Stepwise mutation of a minibinder against a YlbF family regulator

A methionine, set on a helix among leucine, isoleucine and valine side chains, marked the binding site on the target, a YlbF family regulator from Bacillales. The starting design, an 80-residue minibinder, laid the first of its three helices across this residue. All structures and outcomes described here were computed, and none was measured.

Target sequence: MEHYTNTEMIVSEDILAQAKELAELISNSNEVQFFQKAEAQIASNDHIQTIISAIKKKQKEIVAFESFQNKKMVDKIEKEIEELQEQLDAIPIVNEFRQSQEDINYLLQLVMSVIRDTVSEKIAVEDGKTE

Starting binder sequence: SFVAALLVLLKALLALQLAVIEAGDPNFEYWARRVERAEASGSSSSSSSSSSDRSARKFENYLRSQREIEELEERYRRAQ

The predicted pose of the binder on its target:
């Protein structure tokens, strides 16, 4: 009886099918769909893009002042960036986008943690834990 | 190939996590460079905890996950 071989084939195809189903569930989730819509609205908003451009310009200035070891200017520019970030975060669609990003990251970390633990356990069993 | 399929899935999820981090942060290039520079200098634990560093912490967590997955891949190869 080849039940074990049949089980390995079913598990292999089942794993691939489950992986595809998981990817589809994540892609079709309300969190990802909202994330994508918010991203598009942010990309097309001139006011938001102006704030983002100002932040990026100041970050390039920080790199230069760090190379001169000018901590005073680095601290000053970091405060200016924080003020711009507060303006950005006060915009409702930006705040909602940030929240959806955190929700998606948390979900992904949970899923990866479960899978990673399963892989580590399977490897340790096969390896025999000789250390 | 059960373990190999799970490793491929882990790498795909890791790539998705990075894409989400990049899309959400106008500061991404700046702090990612700083985190990578700190890692190259021999410290894998970053203590950059300035108030603008929430995205840096997300990227540090990403790099930690990446190293853990790479380590699992090497363990799997040696167990073969």
């Amino acid at each position: 009886m080849e039940h074990y071989t049949n089980t390995e084939m079913i598990v292999s195809e089942d794993i691939l099918a489950q992986a595809k189903e998981l990817a589809e569930l994540i892609s079709n989730s309300n969190e990802v769909q909202f994330f994508q819509k918010a991203e598009a609205q942010i990309a097309s908003n001139d006011h938001i893009q102006t704030i983002i451009s100002a932040i990026k310009k100041k970050q390039k200035e920080i790199v230069a002042f760090e190379s001169f070891q000018n901590k005073k200017m680095v601290d000053k520019i970091e405060k200016e960036i924080e003020e711009l970030q507060e303006q950005l975060d006060a915009i409702p669609i930006v705040n909602e986008f940030r929240q959806s990003q955190e929700d998606i990251n948390y979900l992904l970390q949970l899923v990866m943690s479960v899978i990673r633990d399963t892989v580590s356990e399977k490897i340790a069993v096969e390896d025999g834990k000789t250390e | 190939s059960f373990v190999a399929a799970l490793l491929v899935l882990l790498k795909a999820l890791l790539a998705l996590q990075l894409a989400v981090i990049e899309a959400g942060d106008p500061n991404f290039e700046y702090w990612a460079r700083r985190v990578e520079r700190a890692e190259a200098s021999g410290s894998s634990s970053s203590s950059s905890s300035s108030s603008s560093d929430r995205s840096a912490r997300k990227f540090e967590n990403y790099l930690r996950s990446q190293r853990e997955i790479e380590e699992l891949e090497e363990r799997y190869r040696r167990a073969q």

In the starting model, binder L10 and L13 rested on that methionine, target M112, while binder L6, L7 and L9 covered target I115 and V119. The binder's second helix reached target Q59 and I62, and its third ran past target R116, S120 and I123. Each step mutated the parent sequence, meaning the best design up to that point, and was compared with it.

In step 1, predicted binding strength for the F2E/Q17R variant was higher than for the starting sequence. At the beginning of the first helix, binder E2 kept the phenylalanine's contacts with target I15 and K122 and added a salt bridge to the lysine. Binder Q17 had only grazed the target, whereas the longer R17 hydrogen-bonded to target N105 and lay against L108 and Q109. Binder L14 also met target M112. Either new polar interaction could have contributed, and the double mutant became the parent sequence.

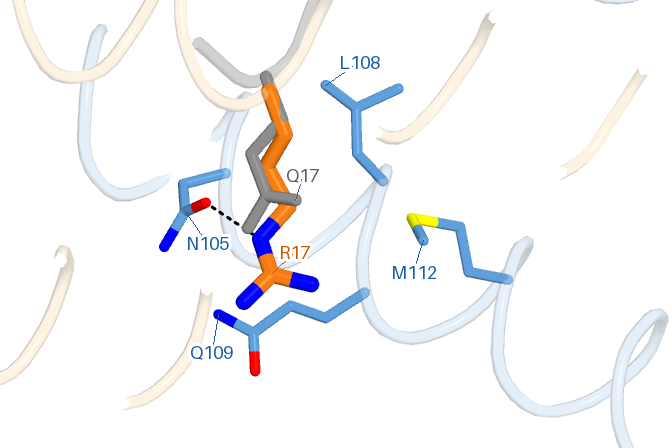
Binder Q17R, with the old side chain in gray, the new one in orange, and target N105, L108, Q109 and M112 in blue. Only one of the repeated predictions is pictured each time, with dashes for its possible hydrogen bonds; only those that persist from model to model count as bonds in the text.

Introducing L10G/Y30T in step 2 sharply lowered the predicted affinity. Binder L10 had nestled against target M112, I115 and R116, and glycine left little of that contact. In the second helix, binder T30 hydrogen-bonded to target Q59 but lost the tyrosine's packing and its hydrogen bond to target E78. Lost packing at both sites, perhaps compounded by glycine's tendency to weaken helices, was the likely cause. The parent sequence was retained.

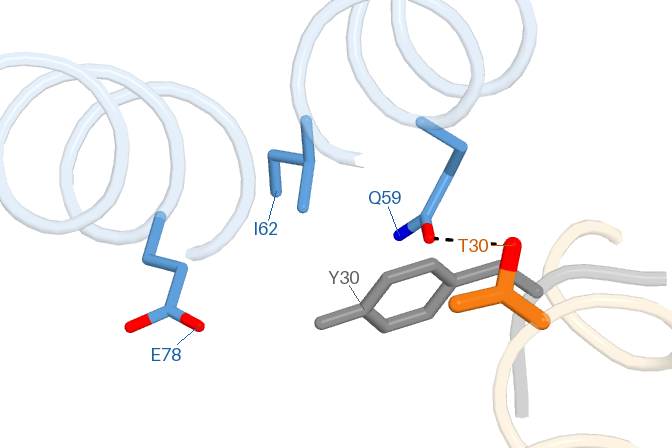
Binder Y30T with target Q59, I62 and E78.

The binder carrying G24I/R54Q/A79L, made in step 3, matched the parent sequence in modelled binding. In the loop after the first helix, binder I24 reached target E39, I42 and F97 and formed a backbone hydrogen bond to R98, where glycine had only brushed F97. In the third helix, R54Q removed a positive charge from beside target R98, and binder L79 settled against target E126 and D127. These apparently useful contacts did not explain the unchanged outcome, and the mutations were not carried forward.

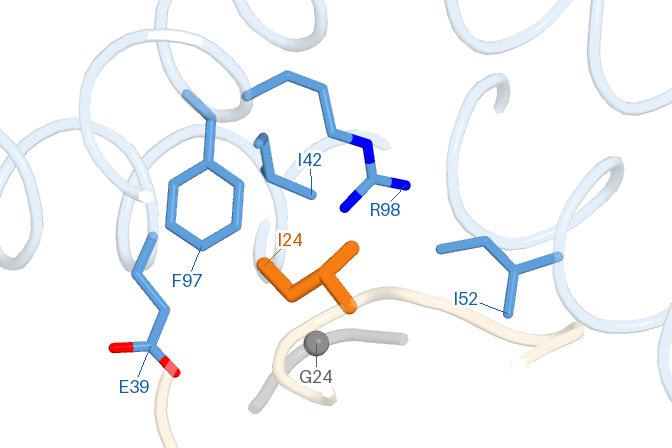
Binder G24I with target E39, I42, I52, F97 and R98.

In step 4, the computed effect of L6F/L16G on binding was strongly detrimental. In the parent sequence, binder L6 had fitted among target I15, I115, V119 and K122, and binder L16 had covered target L108. The variant could not be placed reliably on the target, so its contacts were unknown. Crowding by the ring at position 6 and loss of packing or helical stability at position 16 were both possible. The variant was discarded.

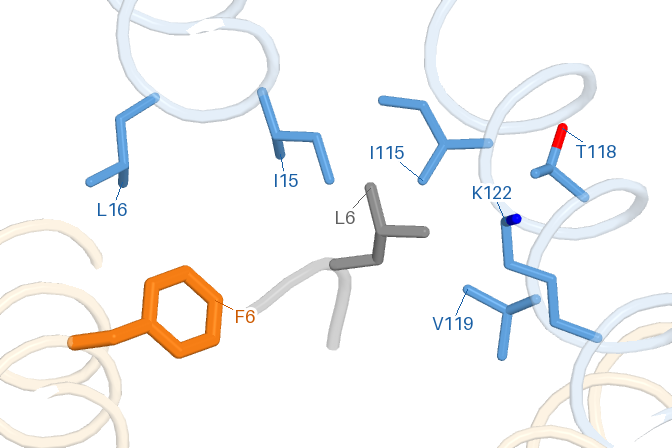
Binder L6F, with the variant overlaid on the earlier design's pose, near target I15, I115, V119 and K122.

The mutation set of step 5, A23F/S51K, was predicted to underperform the parent sequence. Binder A23, in the loop, had touched target F35 and made a backbone hydrogen bond to Q101. Phenylalanine kept the contact with target F35 and added E39 but lost that bond. Binder K51 gained a salt bridge to target D89, which serine had scarcely reached. A bulky ring may have disturbed the loop, although its effect was not isolated, and neither mutation was kept.

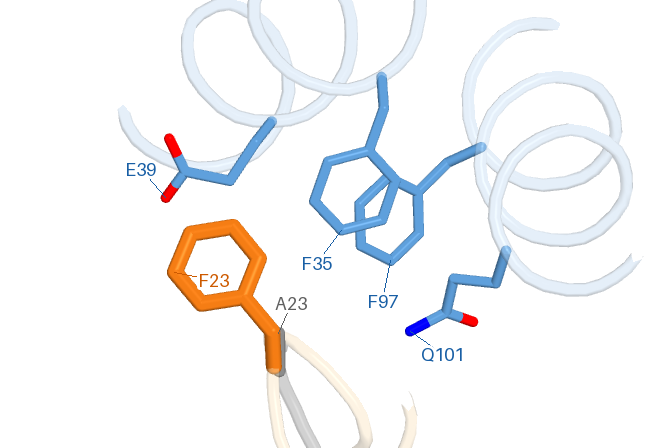
Binder A23F with target F35, E39, F97 and Q101.

In step 6, predicted binding strength for the L9W/R17N/G24I variant seemed level with that of the parent sequence. Binder W9 held the leucine's contact with target A19 but not with I115. Binder N17 hydrogen-bonded to target N105 and Q109 and touched M112, giving up the arginine's contact with L108. Binder I24 again lay against target E39, I42 and F97. Gains and losses may have cancelled, and the parent sequence stood.

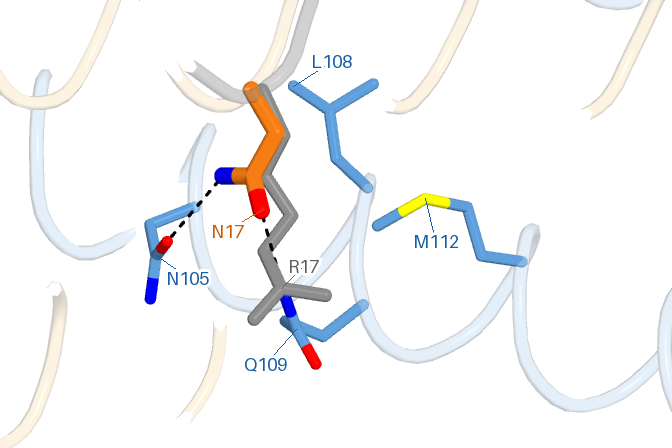
Binder R17N with target N105, L108, Q109 and M112.

Introducing V3F/L7V/K58V in step 7 lowered the expected affinity. Binder F3 contacted target V119 and I123 in place of K122, while the shorter V7 no longer held target V119. In the third helix, binder V58 lost the lysine's salt bridge to target E102 and found no lasting partner. Both valines were plausibly too short to span the interface, and the set was dropped.

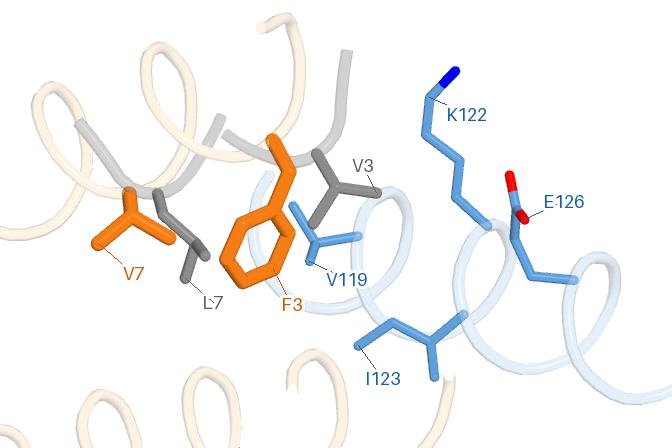
Binder V3F/L7V with target V119, K122, I123 and E126.

The binder carrying L7W/A23Y, from step 8, fell far short of the parent sequence in predicted binding. Binder W7 still contacted target V119. Binder Y23 preserved the alanine's interactions with target F35 and Q101, reached F97 and hydrogen-bonded to E39. Elsewhere, binder L72 gained target I123, and binder R75 lost its hydrogen bond to target S120. The contacts did not account for so large a decline, though the large rings may have been hard to accommodate. Neither was adopted.

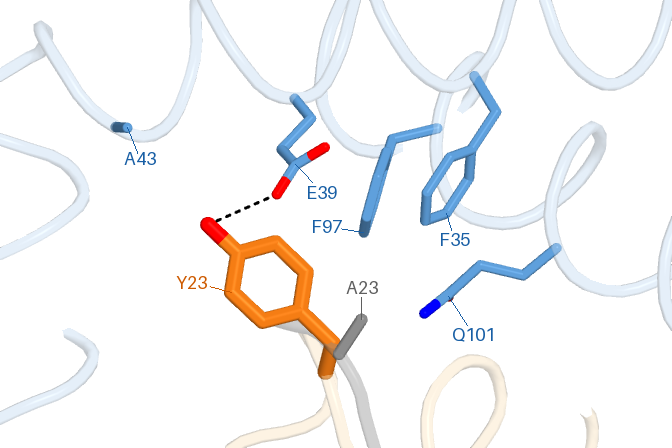
Binder A23Y with target F35, E39, A43, F97 and Q101.

In step 9, the modelled effect of L14R/S50R on binding was detrimental. Binder L14 had rested on target M112 and binder S50 on target E82, and each arginine only skimmed the corresponding residue. No salt bridge formed with the glutamate. Placing a charge beside the nonpolar methionine was one reasonable explanation, and the parent sequence remained unchanged.

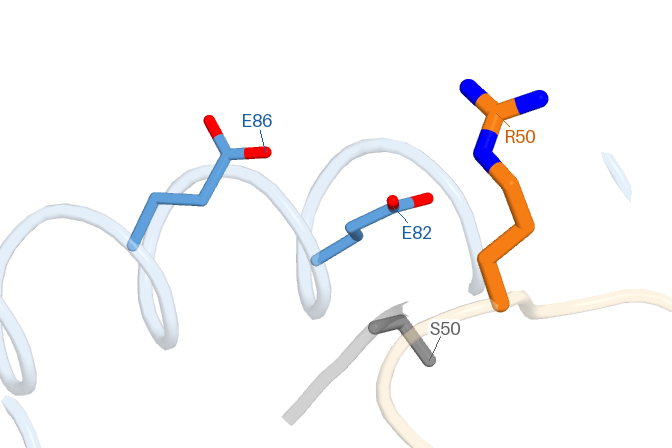
Binder S50R with target E82 and E86.

The set R17M/N27D/Y76F in step 10 was predicted to underperform the parent sequence by a wide margin. The binder shifted on the target, and its M17 lay against target I115, without the arginine's hydrogen bond to N105. Binder D27 lost the asparagine's hydrogen bonds to target Q59 and Q85, binder F76 lost the tyrosine's contact with target I123, and binder E2 left target I15. The hydrogen bonds may have helped hold the helices in register, since neither methionine nor charged aspartate has a side-chain donor. The variant was set aside.

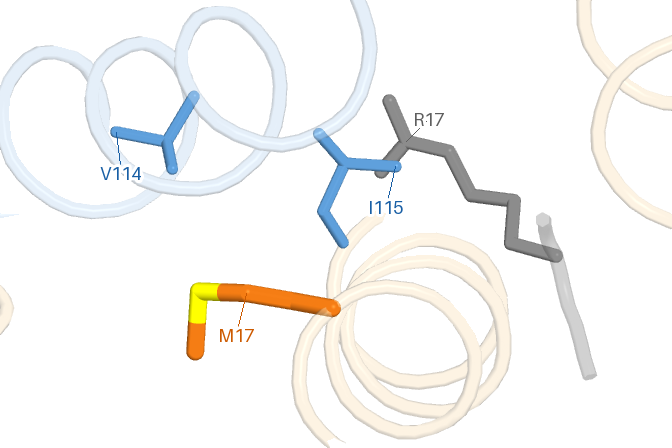
Binder R17M, with the old binder overlaid on the new pose, near target V114 and I115.

In step 11, computed binding strength for the G24N/R54Q variant was about level with that of the parent sequence. Binder N24 touched target I42 and F97 and made a backbone hydrogen bond to R98, and binder P26 gained target L88. Binder Q54 removed the like-charge pairing with target R98 but made no stable contact. Filling out the loop and removing that charge were apparently not enough, and the parent sequence was kept.

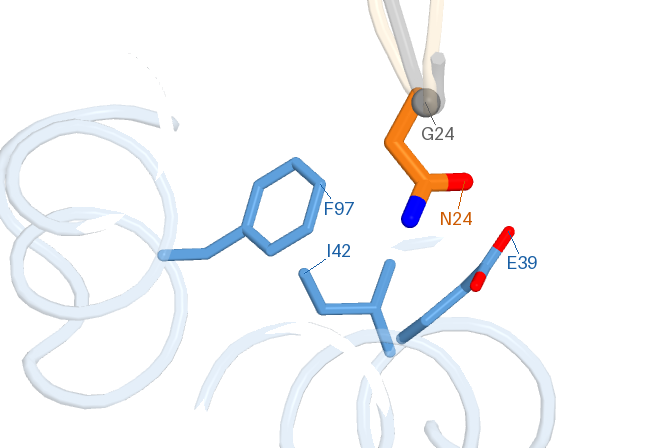
Binder G24N with target E39, I42 and F97.

Introducing L16F/G24I/K58M in step 12 raised the predicted affinity. Binder F16 stayed on target L108 with a larger nonpolar side chain, and binder I24 again contacted target E39, I42 and F97, with a backbone hydrogen bond to R98. Binder M58 traded the salt bridge to target E102 for packing along Q101, E102 and N105. The like-charge pairing of binder R54 with target R98 also disappeared. Because G24I had appeared in two neutral variants, the gain probably involved F16, M58 or the combination. This variant became the parent sequence.

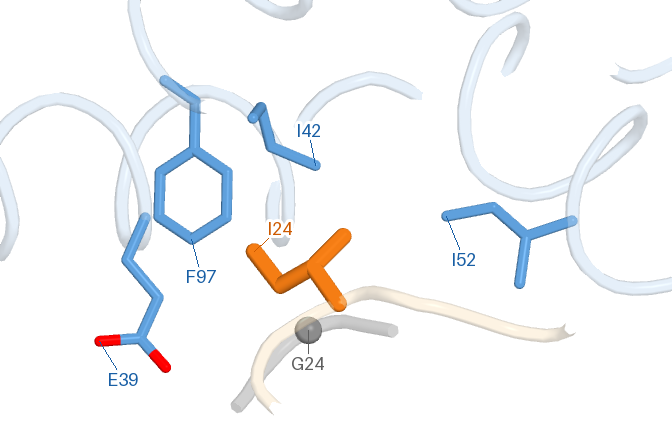
Binder G24I with target E39, I42, I52 and F97.

The binder carrying V20A/R54H, from step 13, underperformed the new parent sequence in modelled binding. Binder A20 kept target F35 but lost the valine's packing against Q101 and I104, and binder A23 and I24 lost backbone hydrogen bonds to target Q101 and R98, respectively. Binder R54 had by now formed a hydrogen bond to target N95 and a salt bridge to E102, whereas histidine only touched and hydrogen-bonded to E102. Either loss could have mattered, and neither mutation was retained.

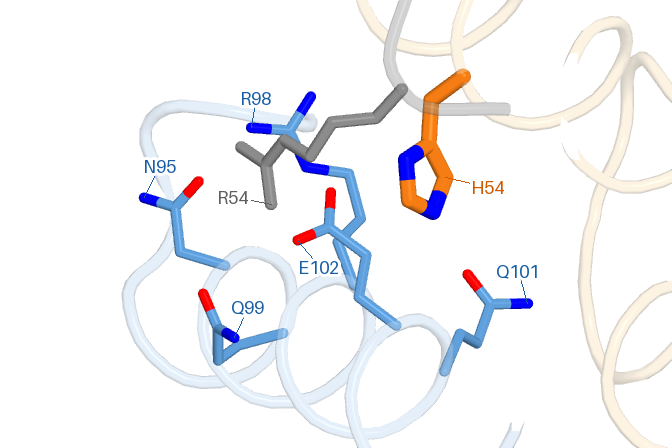
Binder R54H with target N95, R98, Q99, Q101 and E102.

In step 14, the predicted effect of L6R/S65R on binding was severely detrimental. Binder L6 had lain against target I115, V119 and K122, and binder S65 at the edge of target M112. Neither arginine found a steady partner, and the binder moved, separating its E2 from target I15 and K122 and its R17 from target Q109. Added charge and bulk along the nonpolar surface may have displaced it. The parent sequence was retained.

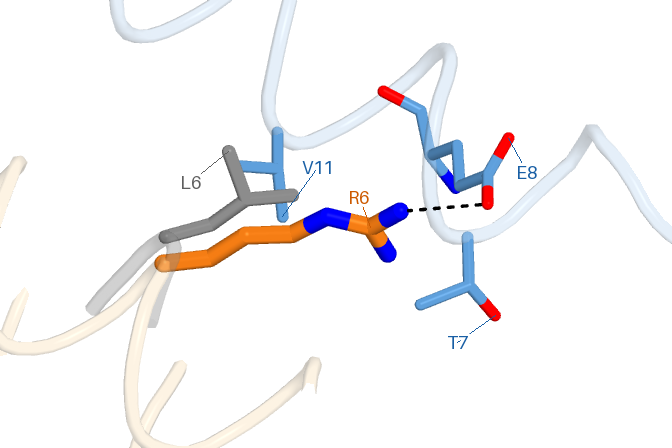
Binder L6R, with the old binder overlaid on the new pose, near target T7, E8 and V11.

The set R54Q/N61Q/A79L in step 15 was predicted to match the parent sequence. Binder Q54 gave up the bonds to target N95 and E102 but stayed against R98 and E102 and hydrogen-bonded to the R98 backbone. Binder Q61 and L79, at positions previously in marginal contact, gained a hydrogen bond to target N105 and packing against E126 and D127, respectively. Losses elsewhere, including binder R17 on target M112, may have offset these additions. The set was not carried forward.

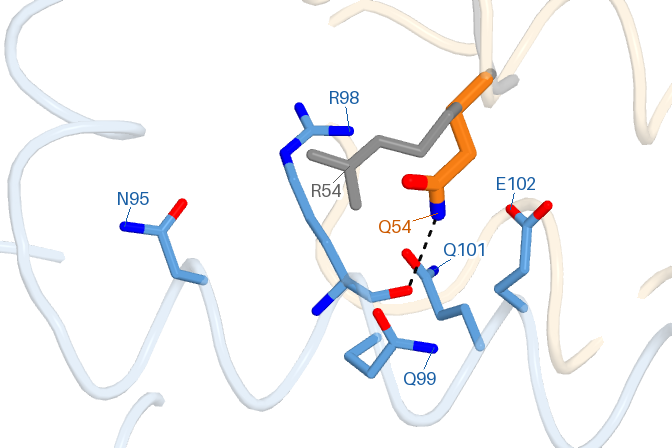
Binder R54Q with target N95, R98, Q99, Q101 and E102.

In step 16, predicted binding strength for the L6R/A19Y variant seemed level with that of the parent sequence. Binder R6 kept the leucine's contacts with target I115 and V119 and reached I15 and T118, despite lying near the like charge of K122. Binder Y19 only brushed target F35 and E39, where alanine had made no lasting contact. Arginine's aliphatic stem could apparently stand in for leucine, suggesting that the decline in step 14 depended on S65R or on the pairing, unless A19Y compensated here. The parent sequence stood.

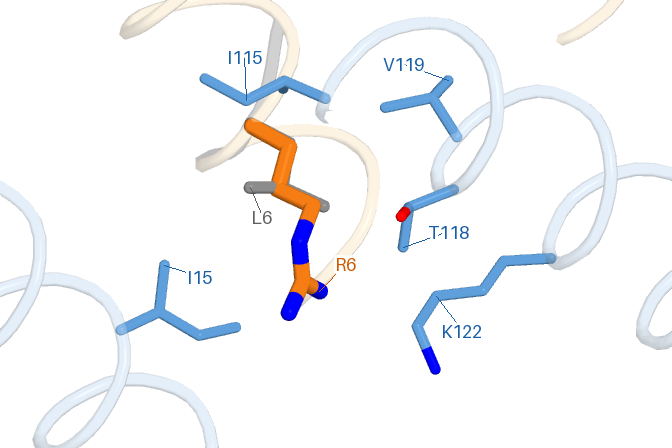
Binder L6R with target I15, I115, T118, V119 and K122.

The best design overall was that of step 12, carrying F2E/L16F/Q17R/G24I/K58M. It was predicted to bind far better than the starting design, and its interface was modelled with confidence.

Final binder sequence: SEVAALLVLLKALLAFRLAVIEAIDPNFEYWARRVERAEASGSSSSSSSSSSDRSARMFENYLRSQREIEELEERYRRAQ

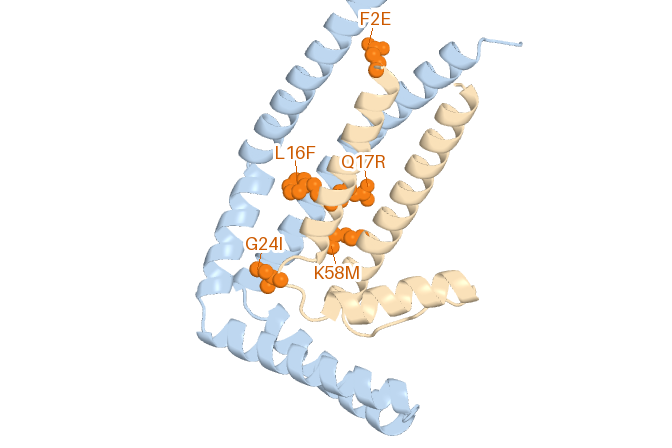
The final complex, with the target in pale blue, the binder in pale orange and the side chains that differ from the start as orange spheres.

The predictions favored a nonpolar face on the binder's first helix, with leucines at positions 6, 7, 9, 10, 13 and 14 covering target M112, I115 and V119, phenylalanine at 16 on target L108, and valine at 20 against target F35 and I104. Around it they favored complementary polar groups: binder E2 with target K122, a hydrogen-bonding residue at 17 with target N105, binder N27 with target Q59 and Q85, and binder Y30 with target E78. The best design also had a small residue at 23, isoleucine at 24 and a long side chain at 58, while arginine or glutamine served at 54. Binder E68, L72 and R75 held the target's R116 to I123 stretch but were never varied.

The predictions disfavored variants with glycine or shortened side chains on the first helix's contact face, aromatic rings at binder position 23, arginine at 14 or 65, or lost hydrogen bonds at 17 and 27. Because mutations always came in sets, each of these preferences remained an inference, and added contacts alone often brought no predicted gain.